# Side chains at a nanobody interface

Target, a VOC domain-containing protein from Mucilaginibacter: MKIKHVTVFVSDMEEAVGFFTEKLGFSTPETIPIDKYNEVPIRINNADQYLNLVMDENKDGFKSRIILSTDDCLKDYHQLKTQGIDFKGQPQYLSSGLYAEFCDNYGNEYVLLEERDYTEV

Starting binder, a nanobody: QVQLQESGGGSVQAGGSLTLSCAASGYTSSFKGYGWFRQAPGKENEGVAAILTVADIKTYADSVKGRFTISRDNAKDTVYLRMNSLKPEDTAIYYCASGRSWSRSFEDFDYWGQGTQVTVSS

Folding the sequences together gives this model.
């Protein structure tokens, strides 16, 4: 078994696609199937896994928490803040590494995580 | 006031090509998508292709996929439908449409043009 995608529910597809492509710098396919009009795959770089945006007008629906691994949390934090991302706070050091959190307009949560290397003492 | 004006319709033999244009004017800066629709004599209006403005994401009806291409020129608010390998069943009045939301449906558009006739003879 392997993960194909993570579902992210959104209530405004145009706004959501703009958020992921224009603010986060992710990409979409050029074409979507007509029977999948309410679903848009979002690719993060050239990864095989992707986020699958799914239209859902139920604002009380399921919310996702997504951890985005990064090589440089401070750089990504400042770049995303410049693009208008409203972070919950400044980057913080925890046992798992350096992280910063933000939300989209639909209640989904995102974490930039620069992992610490604890494999060697 | 928003206006959509189609052009480029006409008559062509089967296997031929046509390119339709839709010029949008008025208060267009908040449009979220454009679509092409068609209505054959005695049939209901059907969606042909659509394009989302934020990333130019496209969708096509199965009957036209691989033959038709939707595109747009953002600087001029013009949407195109390039139709290749035309068949007699493509004969219809073609309408341009636009909307301020990518709603729950491919066919949920707010503004419509007057239409342009496409006739494909065998």
């Amino acid at each position: 078994m392997k993960i194909k995608h993570v579902t992210v529910f959104v209530s405004d597809m145009e706004e959501a696609v703009g958020f992921f492509t224009e603010k986060l710098g992710f990409s979409t396919p050029e074409t979507i199937p007509i029977d999948k009009y309410n679903e848009v795959p979002i690719r993060i770089n050239n990864a095989d896994q992707y986020l699958n945006l799914v239209m859902d007008e139920n604002k009380d629906g399921f919310k996702s928490r997504i951890i985005l691994s990064t090589d440089d949390c401070l750089k990504d934090y400042h770049q995303l803040k410049t693009q208008g991302i409203d972070f919950k706070g400044q980057p913080q050091y925890l046992s798992s590494g350096l992280y910063a959190e933000f939300c989209d307009n639909y209640g989904n949560e995102y974490v930039l995580l620069e992992e610490r290397d604890y494999t060697e003492v | 006031q928003v206006q959509l004006q189609e052009s480029g319709g006409g008559s062509v033999q089967a296997g031929g090509s046509l390119t339709l244009s839709c010029a949008a004017s008025g208060y267009t800066s908040s449009f979220k998508g454009y679509g092409w629709f068609r209505q054959a004599p005695g049939k209901e209006n059907e969606g042909v292709a659509a394009i989302l403005t934020v990333a130019d994401i496209k969708t096509y009806a199965d009957s036209v996929k691989g033959r038709f291409t939707i595109s747009r020129d953002n600087a001029k608010d013009t949407v195109y439908l390039r139709m290749n390998s035309l068949k007699p069943e493509d004969t219809a009045i073609y309408y341009c449409a636009s909307g301020r939301s990518w709603s729950r449906s491919f066919e949920d558009f707010d503004y419509w043009g007057q239409g342009t006739q496409v006739t494909v003879s065998s």

Numbering is sequential along each chain, with no antibody scheme applied. All structures and binding effects here are computed, not measured, and may be mistaken.

The target site comprises helical residues Met13, Glu14 and Val17, loop residues from Thr28 to Asn38, and strand residues Val40 and Met55. The nanobody meets it mainly through its CDR2 and CDR3 loops. Each trial modifies the current lead, the best design so far, beginning with the starting binder.

## CDR3 and the tip of CDR2

Problem (trial 1). Binder Arg104 grazes target Glu57, and binder Phe106 rests against target Ile34 and Tyr37. Does swapping arginine 104 to alanine and phenylalanine 106 to leucine give the target a stronger predicted partner?

Solution. No, a weaker one, with no reliable placement on the target. Losing the ring may loosen hydrophobic packing, but the two swaps cannot be separated.

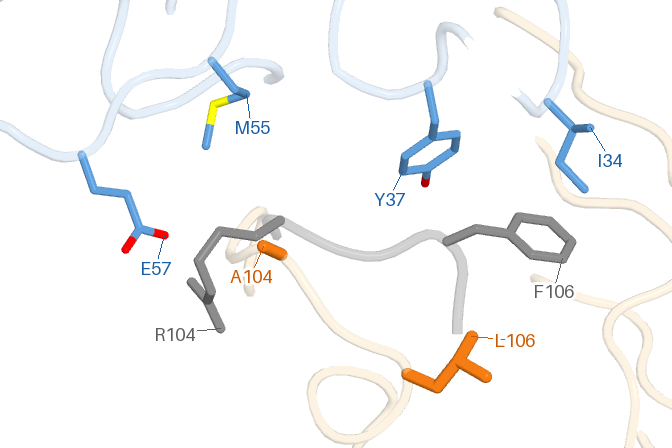
Phenylalanine 106 to leucine and arginine 104 to alanine, overlaid on the earlier pose near target Ile34, Tyr37, Met55 and Glu57, with old side chains gray, new ones orange and target residues blue. In every panel, a dashed line is a polar contact in that particular model; only those that persist from model to model count as bonds in the text.

Problem (trial 2). Binder Val54 contacts target Glu14 and Val17, and its backbone hydrogen-bonds to Glu14. Do valine 54 to glutamine and phenylalanine 106 to glycine bring a predicted gain of affinity?

Solution. No, predicted affinity falls sharply, and the pose becomes uncertain. Each swap removes a hydrophobic contact, so either could be responsible.

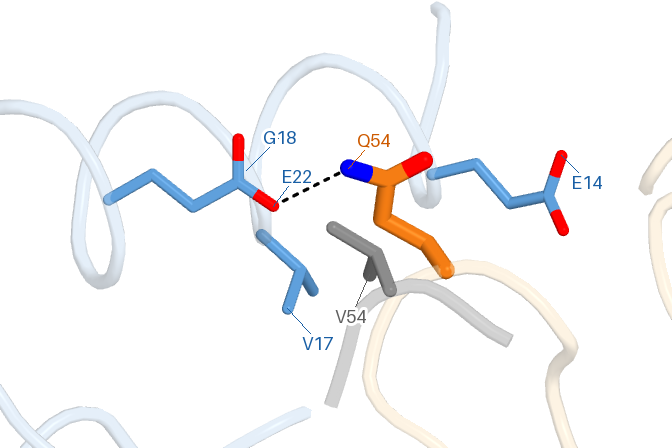
Valine 54 to glutamine, with target Glu14, Val17, Gly18 and Glu22.

Problem (trial 3). Binder Phe106 still lies against target Ile34 and Tyr37. True or false: with phenylalanine 106 to aspartate, predicted binding no longer matches the current lead's.

Solution. True, it is predicted to bind less well, without a dependable pose. A carboxylate is costly to strip of water and probably replaces a greasy ring poorly.

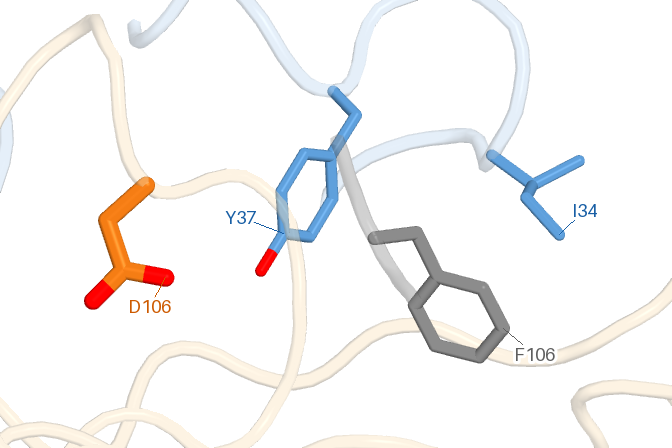
Phenylalanine 106 to aspartate, overlaid on the earlier pose beside target Ile34 and Tyr37.

Problem (trial 4). Binder Asp56 only skims target Glu30. How does aspartate 56 to glutamate affect the computed favourability of binding?

Solution. It is essentially unaffected, so the current lead stays. Glu56 also skims Glu30, while binder Thr59 gains contact with target Ile34. Lengthening a peripheral acid seems to matter little.

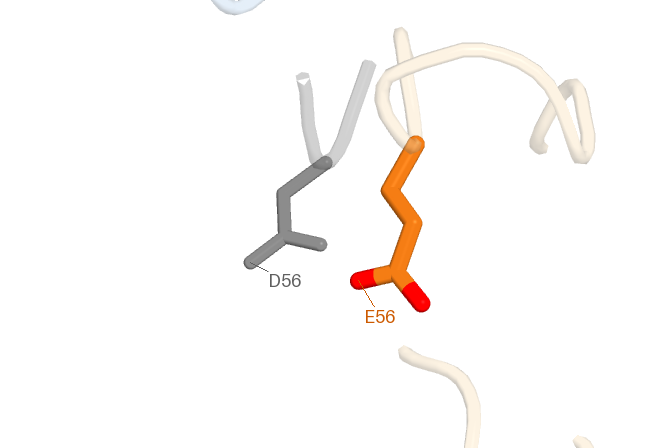
Aspartate 56 to glutamate, with no target residue close enough to draw.

## CDR3 around target Tyr37

Problem (trial 5). Binder Ser103 brushes target Tyr37. What does serine 103 to arginine do to predicted affinity?

Solution. It raises it, and this variant becomes the current lead. Arg103 still only brushes Tyr37, so its contacts do not explain the gain. A positive charge may suit this acid-rich target.

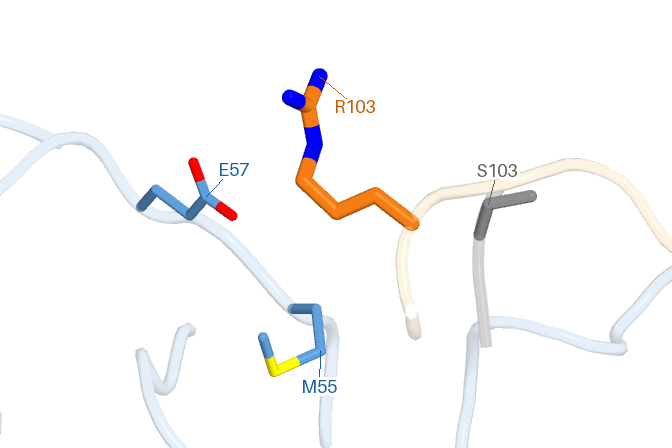
Serine 103 to arginine, with the old binder overlaid on the new pose near target Met55 and Glu57.

Problem (trial 6). Binder Arg104 now lightly touches target Tyr37. Does arginine 104 to tyrosine give the target a stronger predicted partner than the current lead?

Solution. No, a weaker one. Tyr104 makes the same faint contact, so the ring appears to offer no packing in exchange for the lost charge.

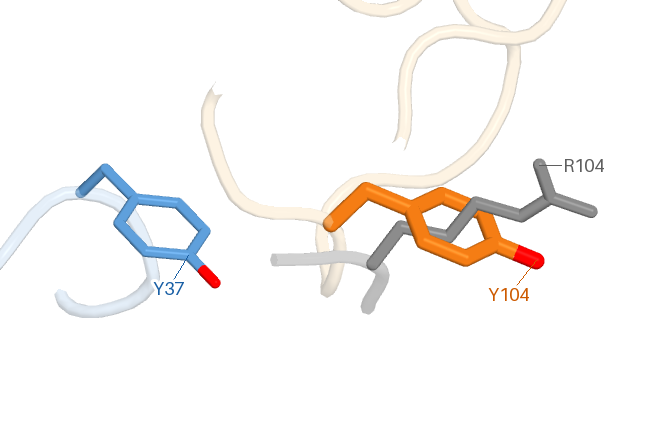
Arginine 104 to tyrosine, beside target Tyr37.

Problem (trial 7). Binder Phe106 continues to meet target Ile34 and Tyr37. Is phenylalanine 106 to tyrosine predicted to be a gain-of-affinity swap?

Solution. No, predicted affinity drops steeply, and no trustworthy pose emerges. The only addition is a hydroxyl. Together with the aspartate result, this suggests a snug spot that tolerates polar groups poorly.

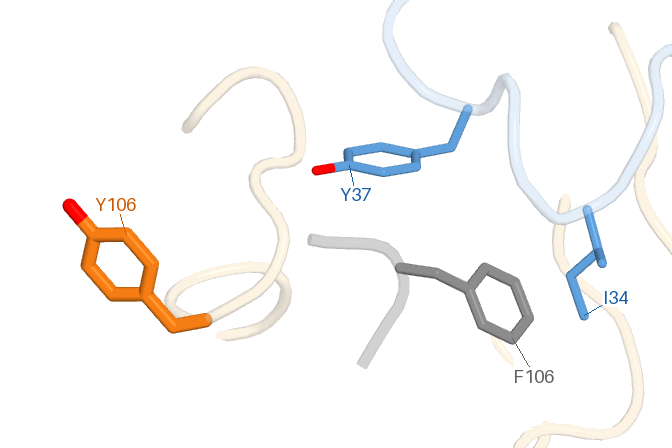
Phenylalanine 106 to tyrosine, overlaid on the earlier pose beside target Ile34 and Tyr37.

Problem (trial 8). Binder Arg103 has only marginal contact with target Tyr37. True or false: with arginine 103 to phenylalanine, predicted binding falls short of the current lead's.

Solution. True, it is predicted to bind less well. Phe103 stays marginal, although binder Thr59 picks up contact with target Ile32. Since arginine outperforms both serine and phenylalanine, charge is a likelier asset here than bulk.

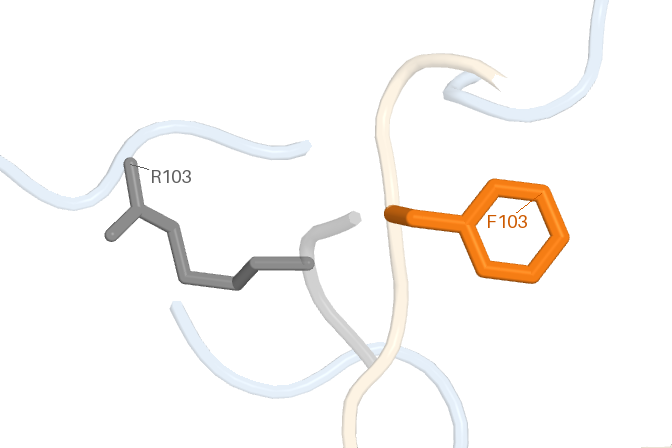
Arginine 103 to phenylalanine, with the old binder overlaid on the new pose and no target residue close enough to draw.

Problem (trial 9). Binder Trp102 now sits against target Met13, Asn38, Val40 and Met55, while binder Arg104 grazes Tyr37. How do tryptophan 102 to tyrosine and arginine 104 to leucine affect the computed favourability of binding?

Solution. It goes up, and both swaps enter the current lead. The pose shifts. Tyr102 keeps Met13, Val40 and Met55, and Leu104 settles against target Ile32. Binder Val54 gains target Val40, binder Ala55 gains Thr28, and binder Arg103 forms a salt bridge with Glu39.

In exchange, target Glu14 loses its salt bridge to binder Lys32 and its hydrogen bond to binder Thr53, and binder Ile57 leaves Val40. The smaller ring and new hydrophobic side chain may allow better seating, but neither can be credited alone.

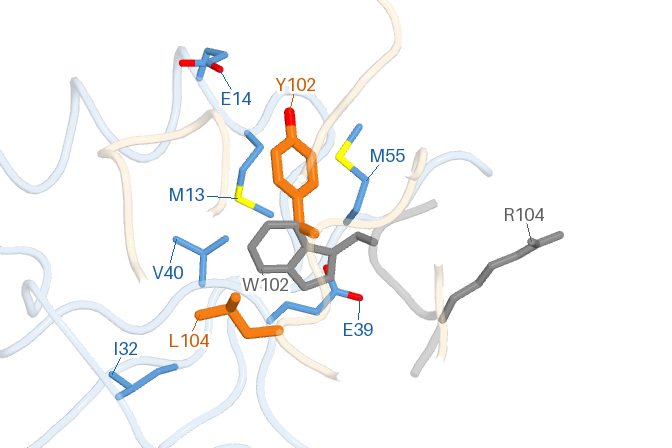
Tryptophan 102 to tyrosine and arginine 104 to leucine, with the old binder overlaid on the new pose among target Met13, Glu14, Ile32, Glu39, Val40 and Met55.

## The flanks of CDR2 and CDR3

Problem (trial 10). Binder Leu52 skims target Glu39 and Val40, and binder Val54 nestles among Met13, Glu14, Val17 and Val40. What do leucine 52 to threonine and valine 54 to leucine do to predicted affinity?

Solution. They reduce it greatly, leaving the pose unresolved. Leucine, like glutamine earlier, may be too long for position 54, though both came with a second swap.

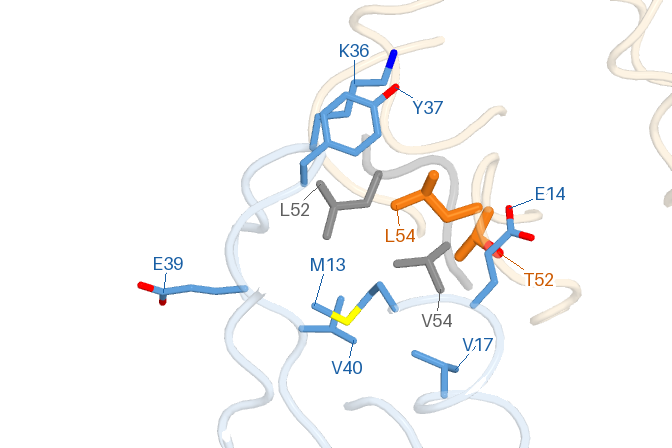
Valine 54 to leucine and leucine 52 to threonine, with target Met13, Glu14, Val17, Lys36, Tyr37, Glu39 and Val40.

Problem (trial 11). Binder Gly99, in CDR3, has no consistent contact with the target. Does glycine 99 to isoleucine give the target a stronger predicted partner?

Solution. Yes, a stronger one, which becomes the current lead. Ile99 makes no lasting target contact either, so any benefit is presumably indirect. Replacing flexible glycine with a branched side chain may steady the loop.

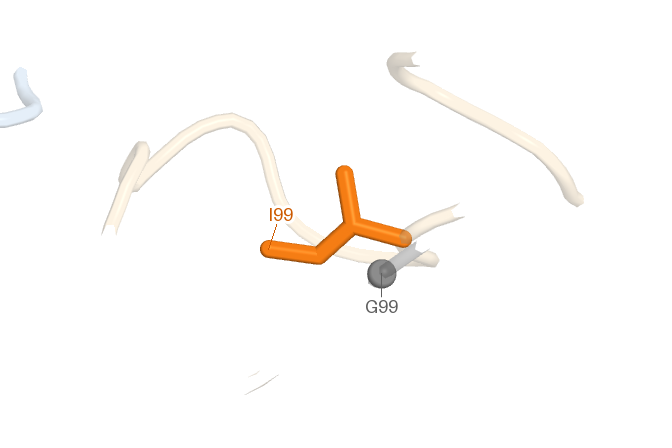
Glycine 99 to isoleucine, with no target residue close enough to draw.

## CDR2 along the target loop, with CDR3 alongside

Problem (trial 12). Binder Thr59 hydrogen-bonds to the backbone of target Ile32 and Ile34 and leans on Ile34, which binder Ser105 grazes. Do threonine 59 to lysine and serine 105 to glycine bring a predicted gain of affinity?

Solution. No, predicted affinity is much reduced. Lys59 touches Ile32 but lacks the hydrogen bonds, Gly105 has no stable contact, and binder Ile57 gains target Pro41. Losing the threonine hydroxyl is a plausible cause, although glycine could also loosen CDR3.

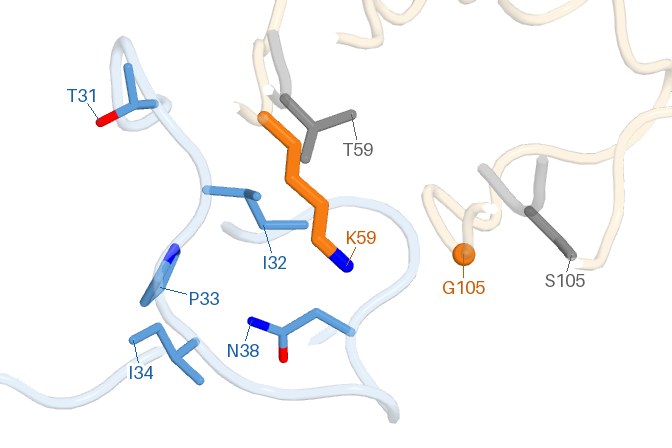
Threonine 59 to lysine and serine 105 to glycine, with target Thr31, Ile32, Pro33, Ile34 and Asn38.

Problem (trial 13). Binder Lys58 pairs backbone to backbone with target Glu30 and Ile32, and binder Arg103 now just brushes Asn38. True or false: with lysine 58 to threonine and arginine 103 to serine, predicted binding no longer matches the current lead's.

Solution. True, it is predicted to bind far less well, with no convincing pose. The pair undoes an earlier gain and removes two positive charges facing an acidic target, so both swaps may contribute.

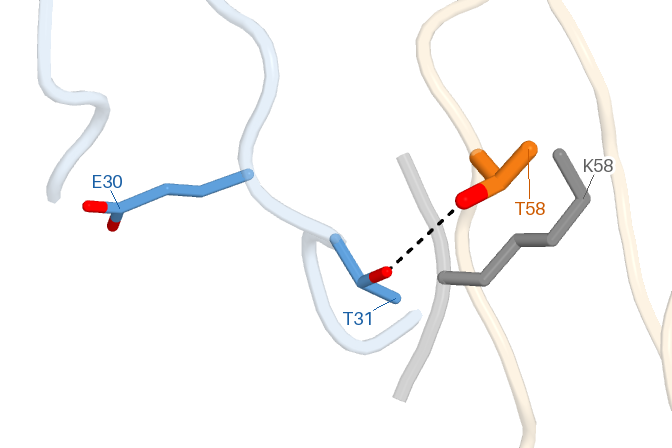
Lysine 58 to threonine, beside target Glu30 and Thr31.

Problem (trial 14). Binder Asp56 remains in slight contact with target Glu30. How does aspartate 56 to serine affect the computed favourability of binding?

Solution. It barely moves, and the current lead is kept. Ser56 makes the same slight contact. With glutamate also neutral, neither length nor charge seems important here.

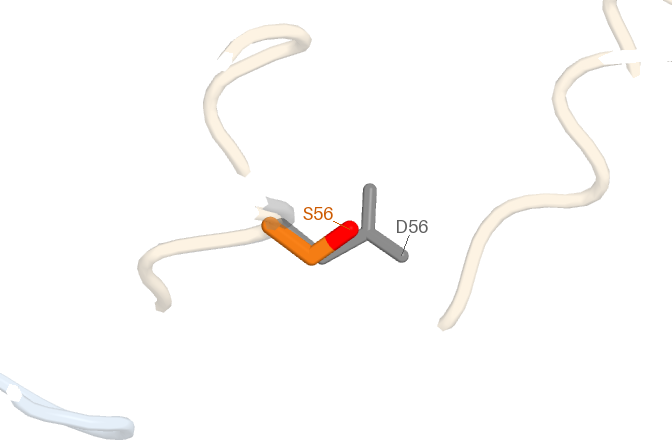
Aspartate 56 to serine, with no target residue close enough to draw.

Problem (trial 15). Binder Ile57 lies against target Thr28 and Ile32, and binder Tyr102 against Met13, Val40 and Met55. What do isoleucine 57 to tyrosine and tyrosine 102 to leucine do to predicted affinity?

Solution. They lower it severely, and the binder cannot be placed with confidence. A ring may crowd position 57, or leucine may underfill the space that suits an aromatic at 102.

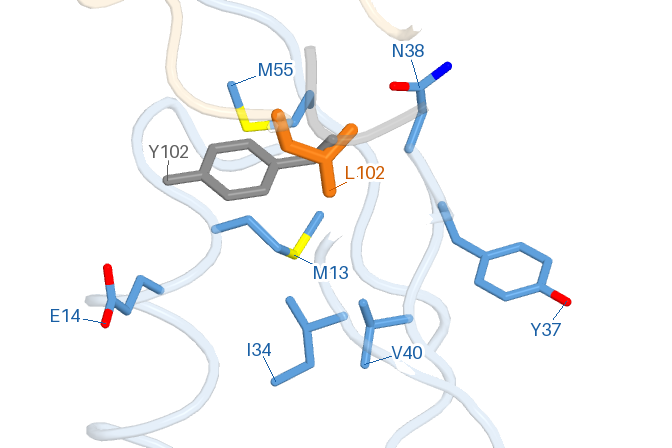
Tyrosine 102 to leucine, with target Met13, Glu14, Ile34, Tyr37, Asn38, Val40 and Met55.

Problem (trial 16). Binder Thr53 grazes target Glu14, and binder Lys58 holds its backbone pairing with Glu30 and Ile32. Do threonine 53 to asparagine and lysine 58 to methionine give the target a stronger predicted partner?

Solution. No, a much weaker one, with an uncertain pose. Methionine offers similar length without charge, hinting that charge near Glu30 helps, but Asn53 could instead disturb CDR2.

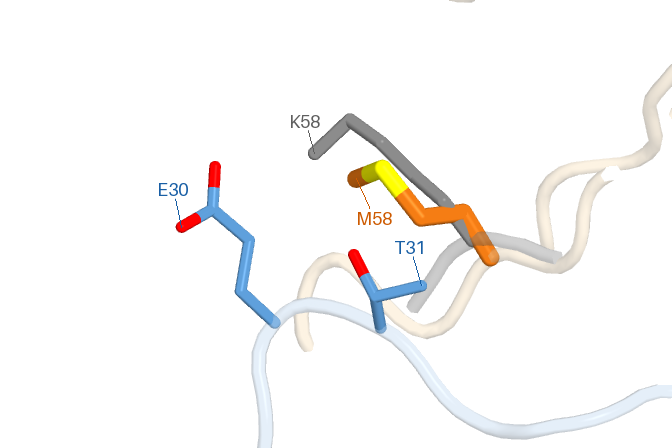
Lysine 58 to methionine, overlaid on the earlier pose beside target Glu30 and Thr31.

Problem (trial 17). Binder Lys58 pairs with the same target backbone, while binder Leu104 now only skims Ile34. Do lysine 58 to threonine and leucine 104 to histidine bring a predicted gain of affinity?

Solution. No, predicted affinity falls heavily, and no reliable pose remains. Every variant lacking Lys58 fares badly, but each carries another swap. Backbone hydrogen bonds do not require lysine, so those contacts alone cannot explain the pattern.

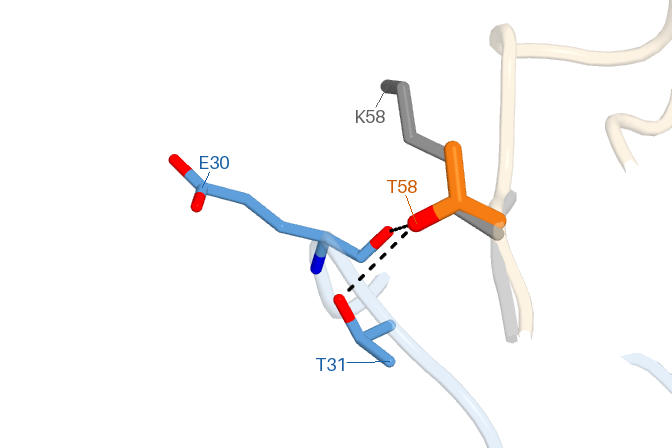
Lysine 58 to threonine, shown with target Glu30 and Thr31.

## The assembled interface

The best design overall comes from trial 11: QVQLQESGGGSVQAGGSLTLSCAASGYTSSFKGYGWFRQAPGKENEGVAAILTVADIKTYADSVKGRFTISRDNAKDTVYLRMNSLKPEDTAIYYCASIRSYRLSFEDFDYWGQGTQVTVSS

It carries glycine 99 to isoleucine, tryptophan 102 to tyrosine, serine 103 to arginine and arginine 104 to leucine, all in CDR3. It is predicted to bind far better than the start, with moderate confidence in the modelled interface.

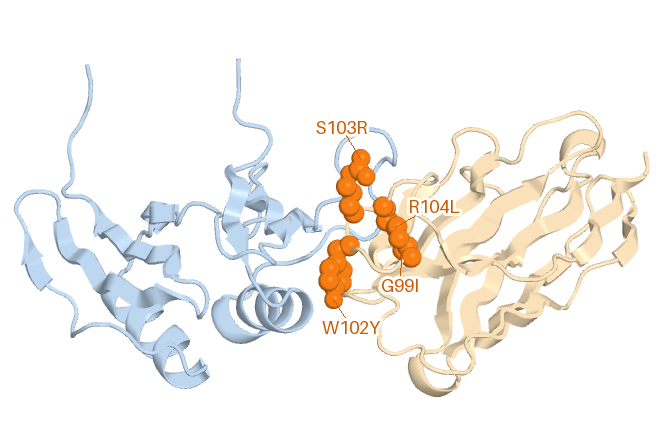
The final complex, with the target pale blue, the binder pale orange and side chains that differ from the start as orange spheres.

The predictions favor a CDR2 that runs along the target loop, with Lys58 pairing with the backbone of target Glu30 and Ile32, and the short, polar Thr59 hydrogen-bonding to that of Ile32 and Ile34. Compact hydrophobic residues sit alongside: binder Val54 against target Met13, Glu14, Val17 and Val40, Ala55 against Thr28, and Ile57 against Thr28 and Ile32. The binder's framework Tyr60 adds contact with target Thr31.

In CDR3, they favor an aromatic at 102 over target Met13, Val40 and Met55, and phenylalanine at 106 against Ile34. Arginine at 103 and isoleucine at 99 help despite little direct contact. Leucine at 104 is supported only together with Tyr102, while binder position 56 accepts aspartate, glutamate or serine.

The clearest things to avoid are polar groups at binder position 106, phenylalanine at 103 and tyrosine at 104. Paired swaps also argue, less firmly, against enlarging 54 or 57, removing the ring at 102, and replacing Lys58 or Thr59.